The target is a CARDB domain-containing protein from Methanosarcina, and the sequence used here may represent a single domain of it.

Target sequence: MTPDEGEYSSVSVEDIEVKSLSEEYSTPSSEGKGDVLNVTACIINADKADSSALLILFELKNTDSSEPSSSREVATKNVELDSIKGRSMLYQSVQLTVPGPGTYDIDVFVSEEGKTPSTGLGMVFLVGEEGEVGTF

Starting minibinder, 68 residues: MIIEIEVDELSLKEIKKVVKELKKYIKENISDSLVKVIIDDGKRLYTLDFEKDIYGEVPSLTLKYRFN

Here is the predicted structure of the unmutated complex.
């Protein structure tokens, strides 16, 4: 018999987009040189029914660090939502600050109350000397 | 072309190196202009789409992965 899909969430992360907000970067001096990134997750509800309450976790880490994953954390944001309508998608953005140039990874995970979560989506990106977001 | 690779867990630093080496290998050794590489390291599933430009170069790509 196929597994009962009622146990697993039909809500998942479909895409991640990272953009630099360098125009809003306003460091008064060279101290704390950080860029603000806008991280947008595309969250889809593939079920015909509206979802239960959701928690979206954004976790930004320094990819270049040799530390274990839990100690590489740069920033974390949680977003709580009441629901995503059936057969619909939602774009959810958060702003996260990076401490400087380097390689970073962002993991986005969504959990639905009372359900087993689907897989998360992650992305590795570069932040350059001028705060620009780059690819490989 | 589709290439499937199963390996022991890679750090994200290591996957950066693998992508760089794949670009070089594809440029120098593979005639197909479209190459999909799927890397399963037991922790993350990477799906990498390499497409040669008109000069035969492999441009940059966004590195995304699935995880549990």
């Amino acid at each position: 018999m196929t597994p009962d899909e009622g146990e697993y969430s039909s809500v998942s992360v479909e895409d991640i987009e990272v953009k630099s907000l360098s125009e809003e970067y306003s460091t008064p001096s060279s101290e704390g040189k950080g860029d603000v990134l806008n991280v947008t997750a595309c969250i889809i509800n593939a079920d015909k029914a509206d979802s239960s309450a959701l928690l979206i976790l954004f976790e930004l880490k320094n990819t270049d660090s040799s530390e274990p994953s839990s100690s590489r954390e740069v920033a974390t944001k949680n977003v709580e939502l009441d629901s995503i309508k059936g057969r619909s998608m939602l774009y959810q953005s958060v702003q996260l600050t990076v401490p400087g140039p380097g390689t970073y990874d962002i993991d986005v995970f969504v959990s639905e109350e009372g359900k087993t979560p689907s897989t998360g989506l992650g992305m590795v990106f570069l932040v350059g000397e001028e705060g620009e977001v780059g690819t490989f | 072309m589709i290439i499937e690779i199963e390996v022991d867990e890679l750090s994200l630093k290591e996957i950066k190196k693998v992508v760089k080496e794949l670009k070089k290998y594809i440029k120098e050794n593979i005639s197909d202009s479209l190459v999909k590489v799927i890397i399963d390291d037991g922790k993350r599933l990477y799906t990498l789409d390499f497409e040669k430009d008109i000069y035969g170069e492999v441009p940059s790509l966004t590195l995304k992965y699935r995880f549990n």

The site lies mainly on the target's β-strands and adjoining loops. It comprises the stretch from Gly120 to Val124, the aromatic residues Phe109 and Phe136, and several acidic side chains. In the starting design, the binder's fourth strand (Leu63 to Phe67) pairs with that stretch through backbone hydrogen bonds, while its first helix and the loop preceding the strand reach target Phe136. All structures and effects on binding described here are computed predictions, not measurements.

## Variant 1

The predicted effect of S60Q+K64Y+F67K is much weaker binding than in the starting design. Originally, binder Ser60 hydrogen-bonds to the backbone of target Phe136, Lys64 forms a salt bridge with target Asp15, and Phe67 rests against target Asp107, Phe109, Gly120 and Leu121. The variant cannot be placed reliably, so the loss of the charge pair and of the ring at position 67 is only a plausible cause.

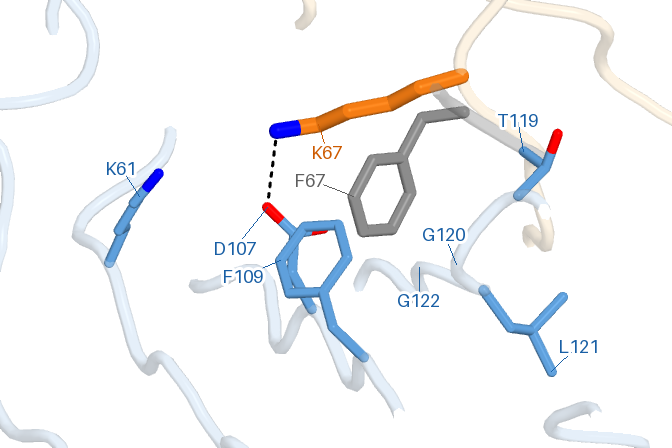
F67K near target Asp107, Phe109 and Gly120, with the old side chain in gray, the new one in orange and target residues in blue. The close-ups each come from a single predicted structure, whose polar contacts are dashed; the description keeps to bonds found in a majority of the models.

## Variant 2

Predicted binding by L12E+R66F+F67W falls far behind that of the starting design, and no dependable complex emerges. Binder Leu12, in the first helix, normally touches target Thr63, Asp105 and Val124, so a glutamate there could be repelled by the aspartate. The two new rings on the fourth strand may also fit poorly.

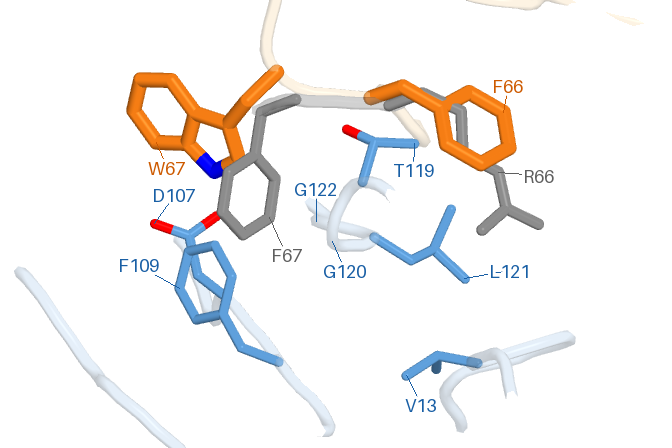
F67W and R66F beside target Val13, Phe109 and Leu121.

## Variant 3

With L63R+F67N, the binder is expected to perform far worse than the starting design. Binder Leu63 lies against target Val124 and Phe136, a nonpolar setting ill suited to arginine. Both mutations make hydrophobic strand positions polar, which may explain why the binder no longer has a well-defined position.

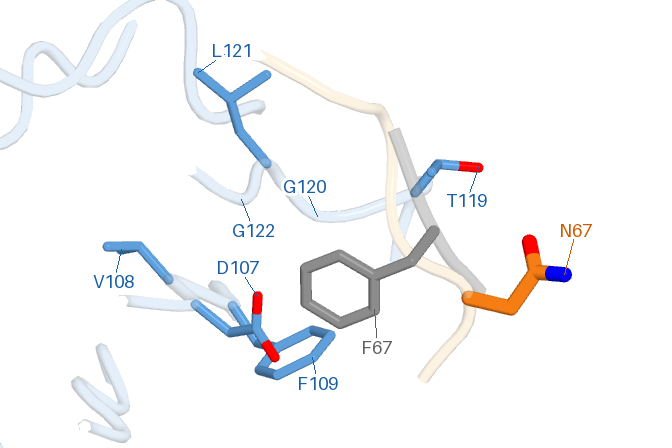
F67N beside target Asp107, Phe109 and Gly120.

## Variant 4

The modelled grip of R44P+K64Y+F67Y is much looser than that of the starting design, with no trustworthy bound arrangement. Replacing binder Arg44 removes a like charge near target Arg72, but proline may disrupt the third strand. The variant also gives up the lysine that pairs with target Asp15 and adds a hydroxyl to the ring at position 67.

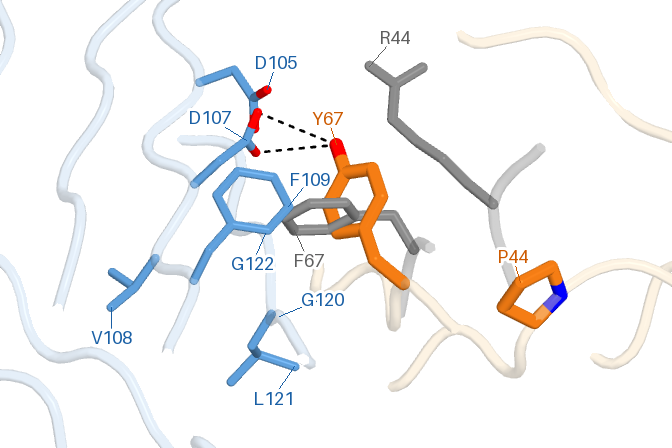
F67Y and R44P with target Asp105, Asp107 and Phe109.

## Variant 5

For P59V+R66H+F67N, predicted binding moves downward. Binder His66 touches target Thr119 and Leu121 but lacks the arginine's hydrogen bond to the backbone of target Val13, and Asn67 only grazes the surface that phenylalanine covered. Loop position 59 makes no lasting contact in either form. New packing of binder Val19 and Leu61 against target Phe136 apparently fails to compensate.

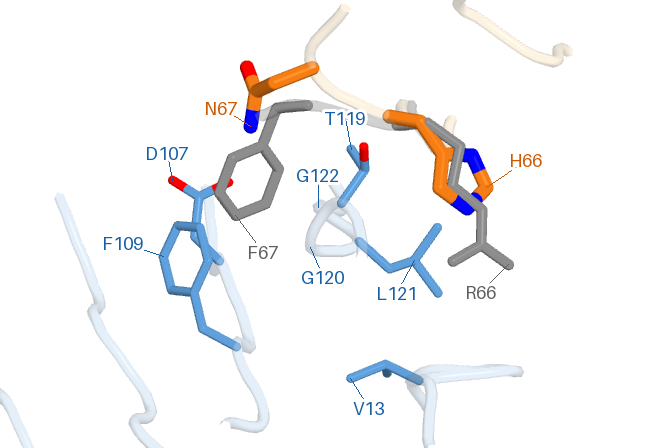
F67N and R66H near target Val13, Phe109, Thr119 and Leu121.

## Variant 6

K13R+Y65R is predicted to weaken binding greatly. Binder Lys13 only brushes target Thr63, whereas Tyr65 hydrogen-bonds to target Asp107 and lies across target Gly122, Met123 and Val124. Losing the tyrosine therefore seems the likelier cause, although the variant's placement is too uncertain to show new contacts.

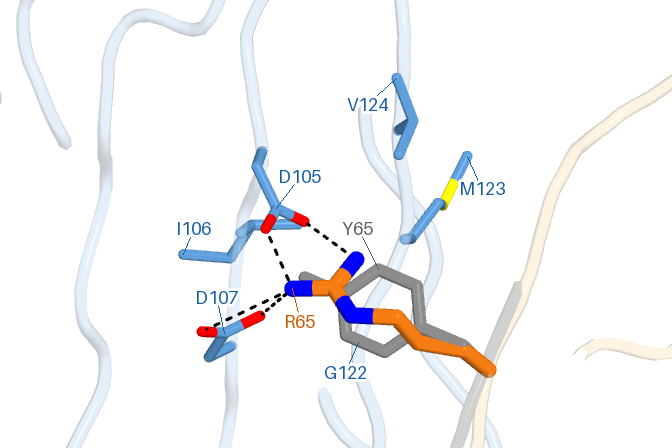
Y65R among target Asp107, Gly122, Met123 and Val124.

## Variant 7

Computed binding by L61S+F67I trails that of the starting design. Binder Ile67 keeps the phenylalanine's partners, and Ser61 adds hydrogen bonds to target Thr135 and Phe136. However, binder Ser60 loses its bond to target Phe136, and Thr62 leaves target Met123. Extra hydrogen bonds in this loop thus need not improve the whole interface.

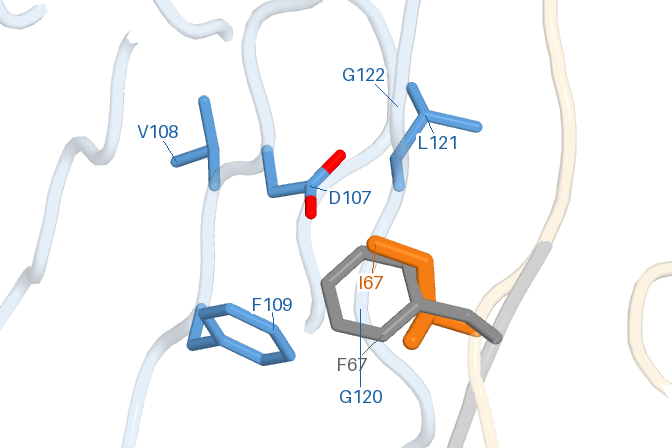
F67I against target Asp107, Phe109, Gly120 and Leu121.

## Variant 8

A binder carrying K23I+R44T+L61I is expected to underperform the starting design. Binder Thr44 removes the like charge near target Arg72, and Ile61 packs against target Phe136. Yet the hydrogen bonds from binder positions 23, 60 and 61 to the backbone of that phenylalanine disappear, which may outweigh the gains.

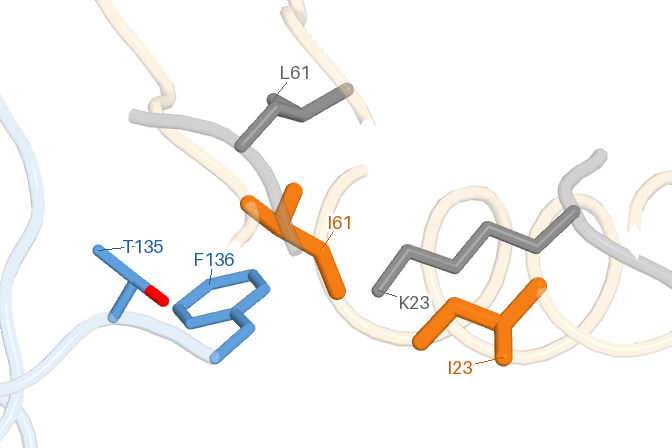
L61I and K23I beside target Thr135 and Phe136.

## Variant 9

The predicted grip of K16Q+K17E+L61V is tighter than before, and this variant becomes the best design so far. Binder Gln16 stays against target Phe136 but gives up the lysine's salt bridge to target Asp64 and hydrogen bond to target Thr103. Binder Val61 preserves the backbone pairing with target Phe136, while Glu17 has no stable partner. The contacts do not explain the gain, but they suggest that this salt bridge is dispensable.

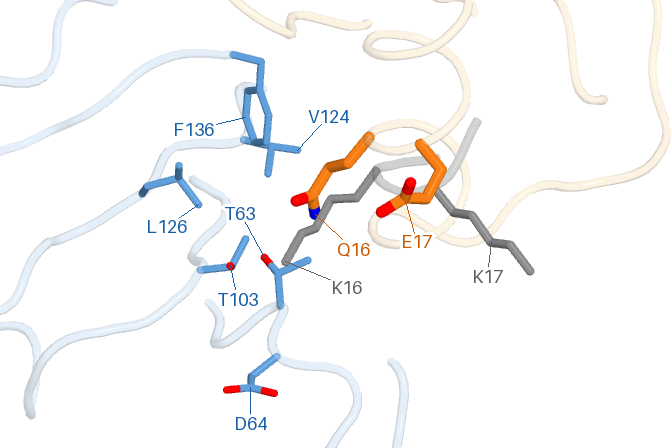
K16Q and K17E with target Asp64, Thr103 and Phe136.

## Variant 10

Adding L12I+E21I+D40N to the new design shifts predicted binding downward. Binder Ile12 retains target Thr63 and Val124 but loses Asp105, while positions 21 and 40 make no steady target contact. Binder Phe67 also loses its backbone bond to target Gly120, suggesting looser pairing at the strand's end.

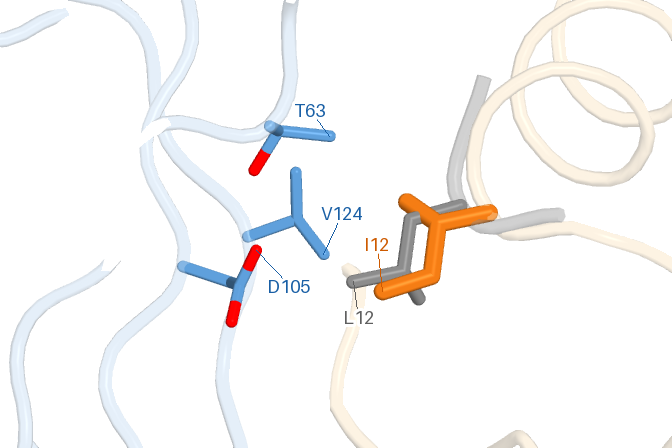
L12I near target Thr63, Asp105 and Val124.

## Variant 11

The expected effect of V19F+F67I+N68S is weaker binding than in the best design so far. In the first helix, binder Phe19 meets target Phe136 more fully than valine did. Binder Ile67 keeps the existing contacts and adds target Phe109, and terminal Ser68 loses only a glancing contact with target Thr119. These changes leave the decline unexplained.

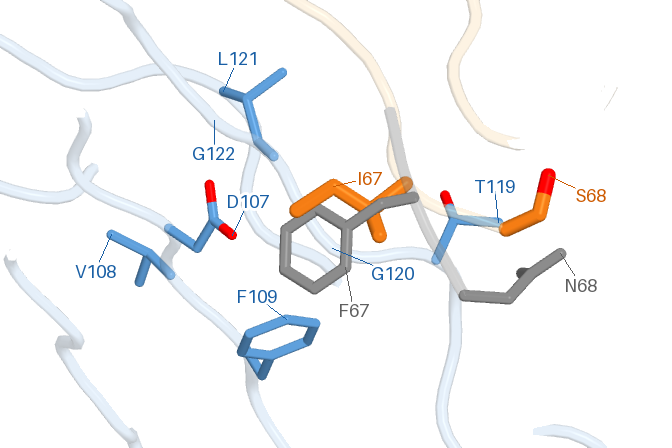
F67I and N68S near target Phe109, Thr119 and Gly120.

## Variant 12

Modelled binding by L12I+Y46F falls short of the best design so far. Binder Ile12 again loses target Asp105, and Thr62 loses target Met123. Position 46, on the third strand, has no regular contact with the target, so the altered side-chain branching at position 12 is the more direct suspect.

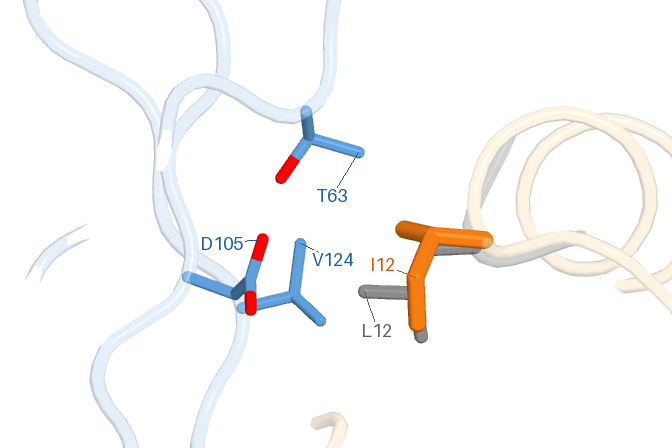
L12I beside target Thr63, Asp105 and Val124.

## Variant 13

With Q16L+Y46F, the binder is predicted to outbind the best design so far by a wide margin, and both mutations are carried forward. Binder Leu16 reaches target Val124 as well as Phe136, plausibly suiting this nonpolar patch better than glutamine. The gain comes despite some lost packing by binder Leu12, Leu63 and Phe67. Binder Phe46 still makes no steady contact, although an indirect contribution cannot be excluded.

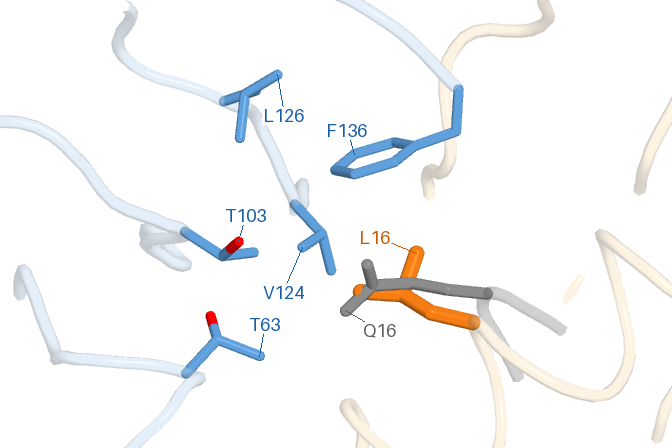
Q16L with target Thr103, Val124 and Phe136.

## Variant 14

The computed grip of L16I+Y65R+R66Y is far looser than that of the new best design. As with the earlier variant containing Y65R, no reliable complex results. Arginine could in principle pair with target Asp107, but it may not replace the tyrosine ring's packing. Changing binder Leu16, or Arg66 with its bond to target Val13, could also contribute.

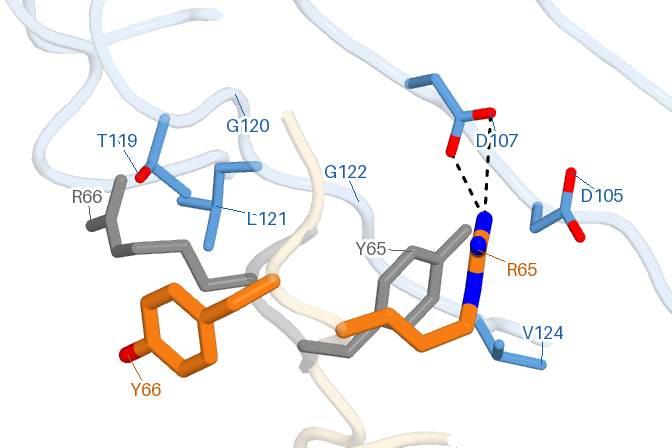
Y65R and R66Y near target Asp107, Leu121 and Val124.

## Variant 15

For D8G+L12I+I26V, the predicted direction of binding is downward. Here binder Ile12 keeps target Asp105 and Val124 and adds Thr63, while positions 8 and 26 have no steady target partners. Binder Lys64 loses a hydrogen bond to the backbone of target Ile16, which may reflect a shift in how the binder sits.

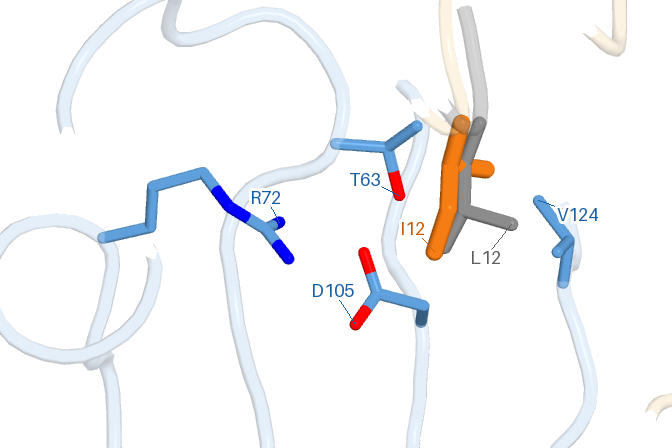
L12I with target Thr63, Arg72, Asp105 and Val124.

## Variant 16

L12I+T47I is predicted to make binding much weaker. Binder Ile12 exchanges target Asp105 for Thr63, binder Leu16 loses target Val124, and Ser60 no longer packs against target Thr135. Position 47 has no persistent target contact, so any part it plays in this larger decline is probably exerted through the binder's fold.

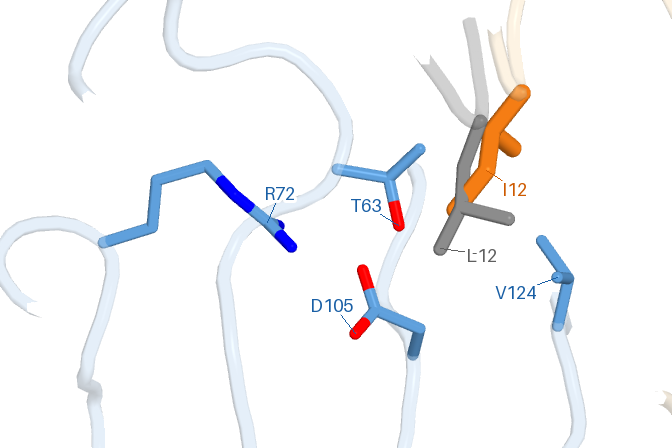
L12I among target Thr63, Arg72, Asp105 and Val124.

## Variant 17

Predicted binding by S60V+T62H+F67Q lags far behind the best design so far. Binder Val60 cannot make the serine's side-chain hydrogen bonds and scarcely reaches target Thr135, while His62 loses target Met123. Binder Gln67 touches target Thr119 instead of Asp107, Phe109 and Gly120. Backbone bonds from binder positions 61 and 67 also vanish, suggesting that the paired segment frays at both ends.

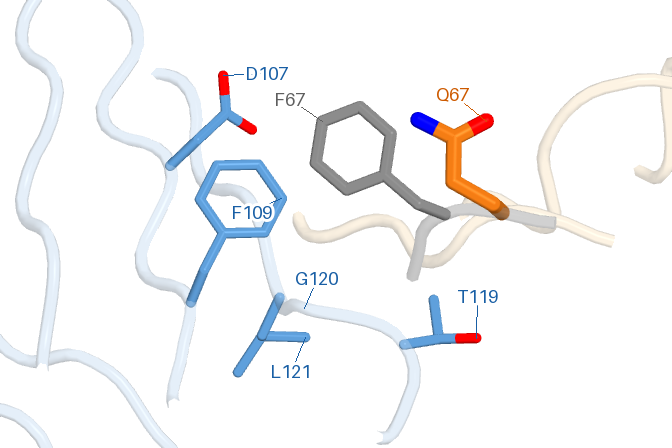
F67Q near target Asp107, Phe109, Thr119 and Gly120.

## Variant 18

A binder carrying L12I+I26V is expected to underperform the best design so far. As in variant 15, binder Ile12 gains target Thr63 while binder Lys64 loses its bond to target Ile16. The decline therefore does not require D8G, although the two remaining mutations are not separated.

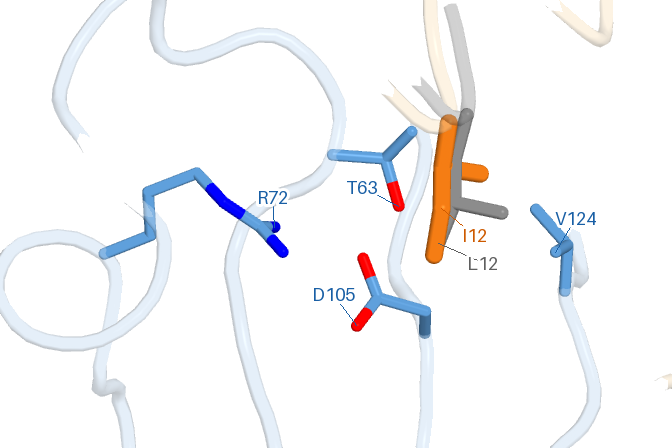
L12I alongside target Thr63, Arg72, Asp105 and Val124.

## Final design and target preferences

The best design overall is variant 13, which carries K16L+K17E+Y46F+L61V relative to the start. It is predicted to bind far better than the starting design, and its interface is modelled with confidence.

Final sequence: MIIEIEVDELSLKEILEVVKELKKYIKENISDSLVKVIIDDGKRLFTLDFEKDIYGEVPSVTLKYRFN

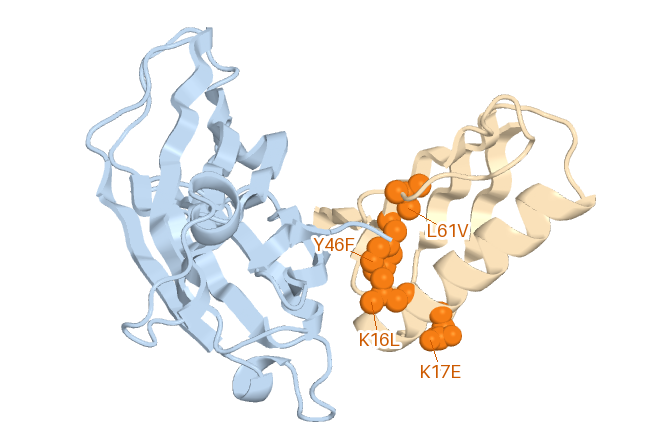
The final complex, with the target in pale blue, the binder in pale orange and the side chains that differ from the start as orange spheres.

The predictions favor a binder strand whose backbone pairs with target Gly120, Gly122 and Val124. Along that strand, they favor nonpolar Leu63 against target Val124, positive Lys64 opposite target Asp15, and Tyr65, which combines ring packing with a hydrogen bond to target Asp107. Binder Arg66 reaches the backbone of target Val13, and Phe67 covers target Phe109. Every variant replacing Phe67 is predicted to fare worse, though each also carries other mutations.

On the binder's first helix, the favored residues are leucines at positions 12 and 16, both against target Val124. Target Phe136 is held by packing from binder Leu16 and Ser60, a hydrogen bond from Lys23, and backbone pairing with Val61.

The predictions argue against arginine at binder positions 63 and 65, polar residues at 67, and isoleucine at 12, which accompanies a decline in every combination tried. Because no mutation is tested alone, these preferences remain inferences. Together they favor preserving the strand pairing and meeting the target's Val124 and Phe136 with nonpolar side chains of suitable shape.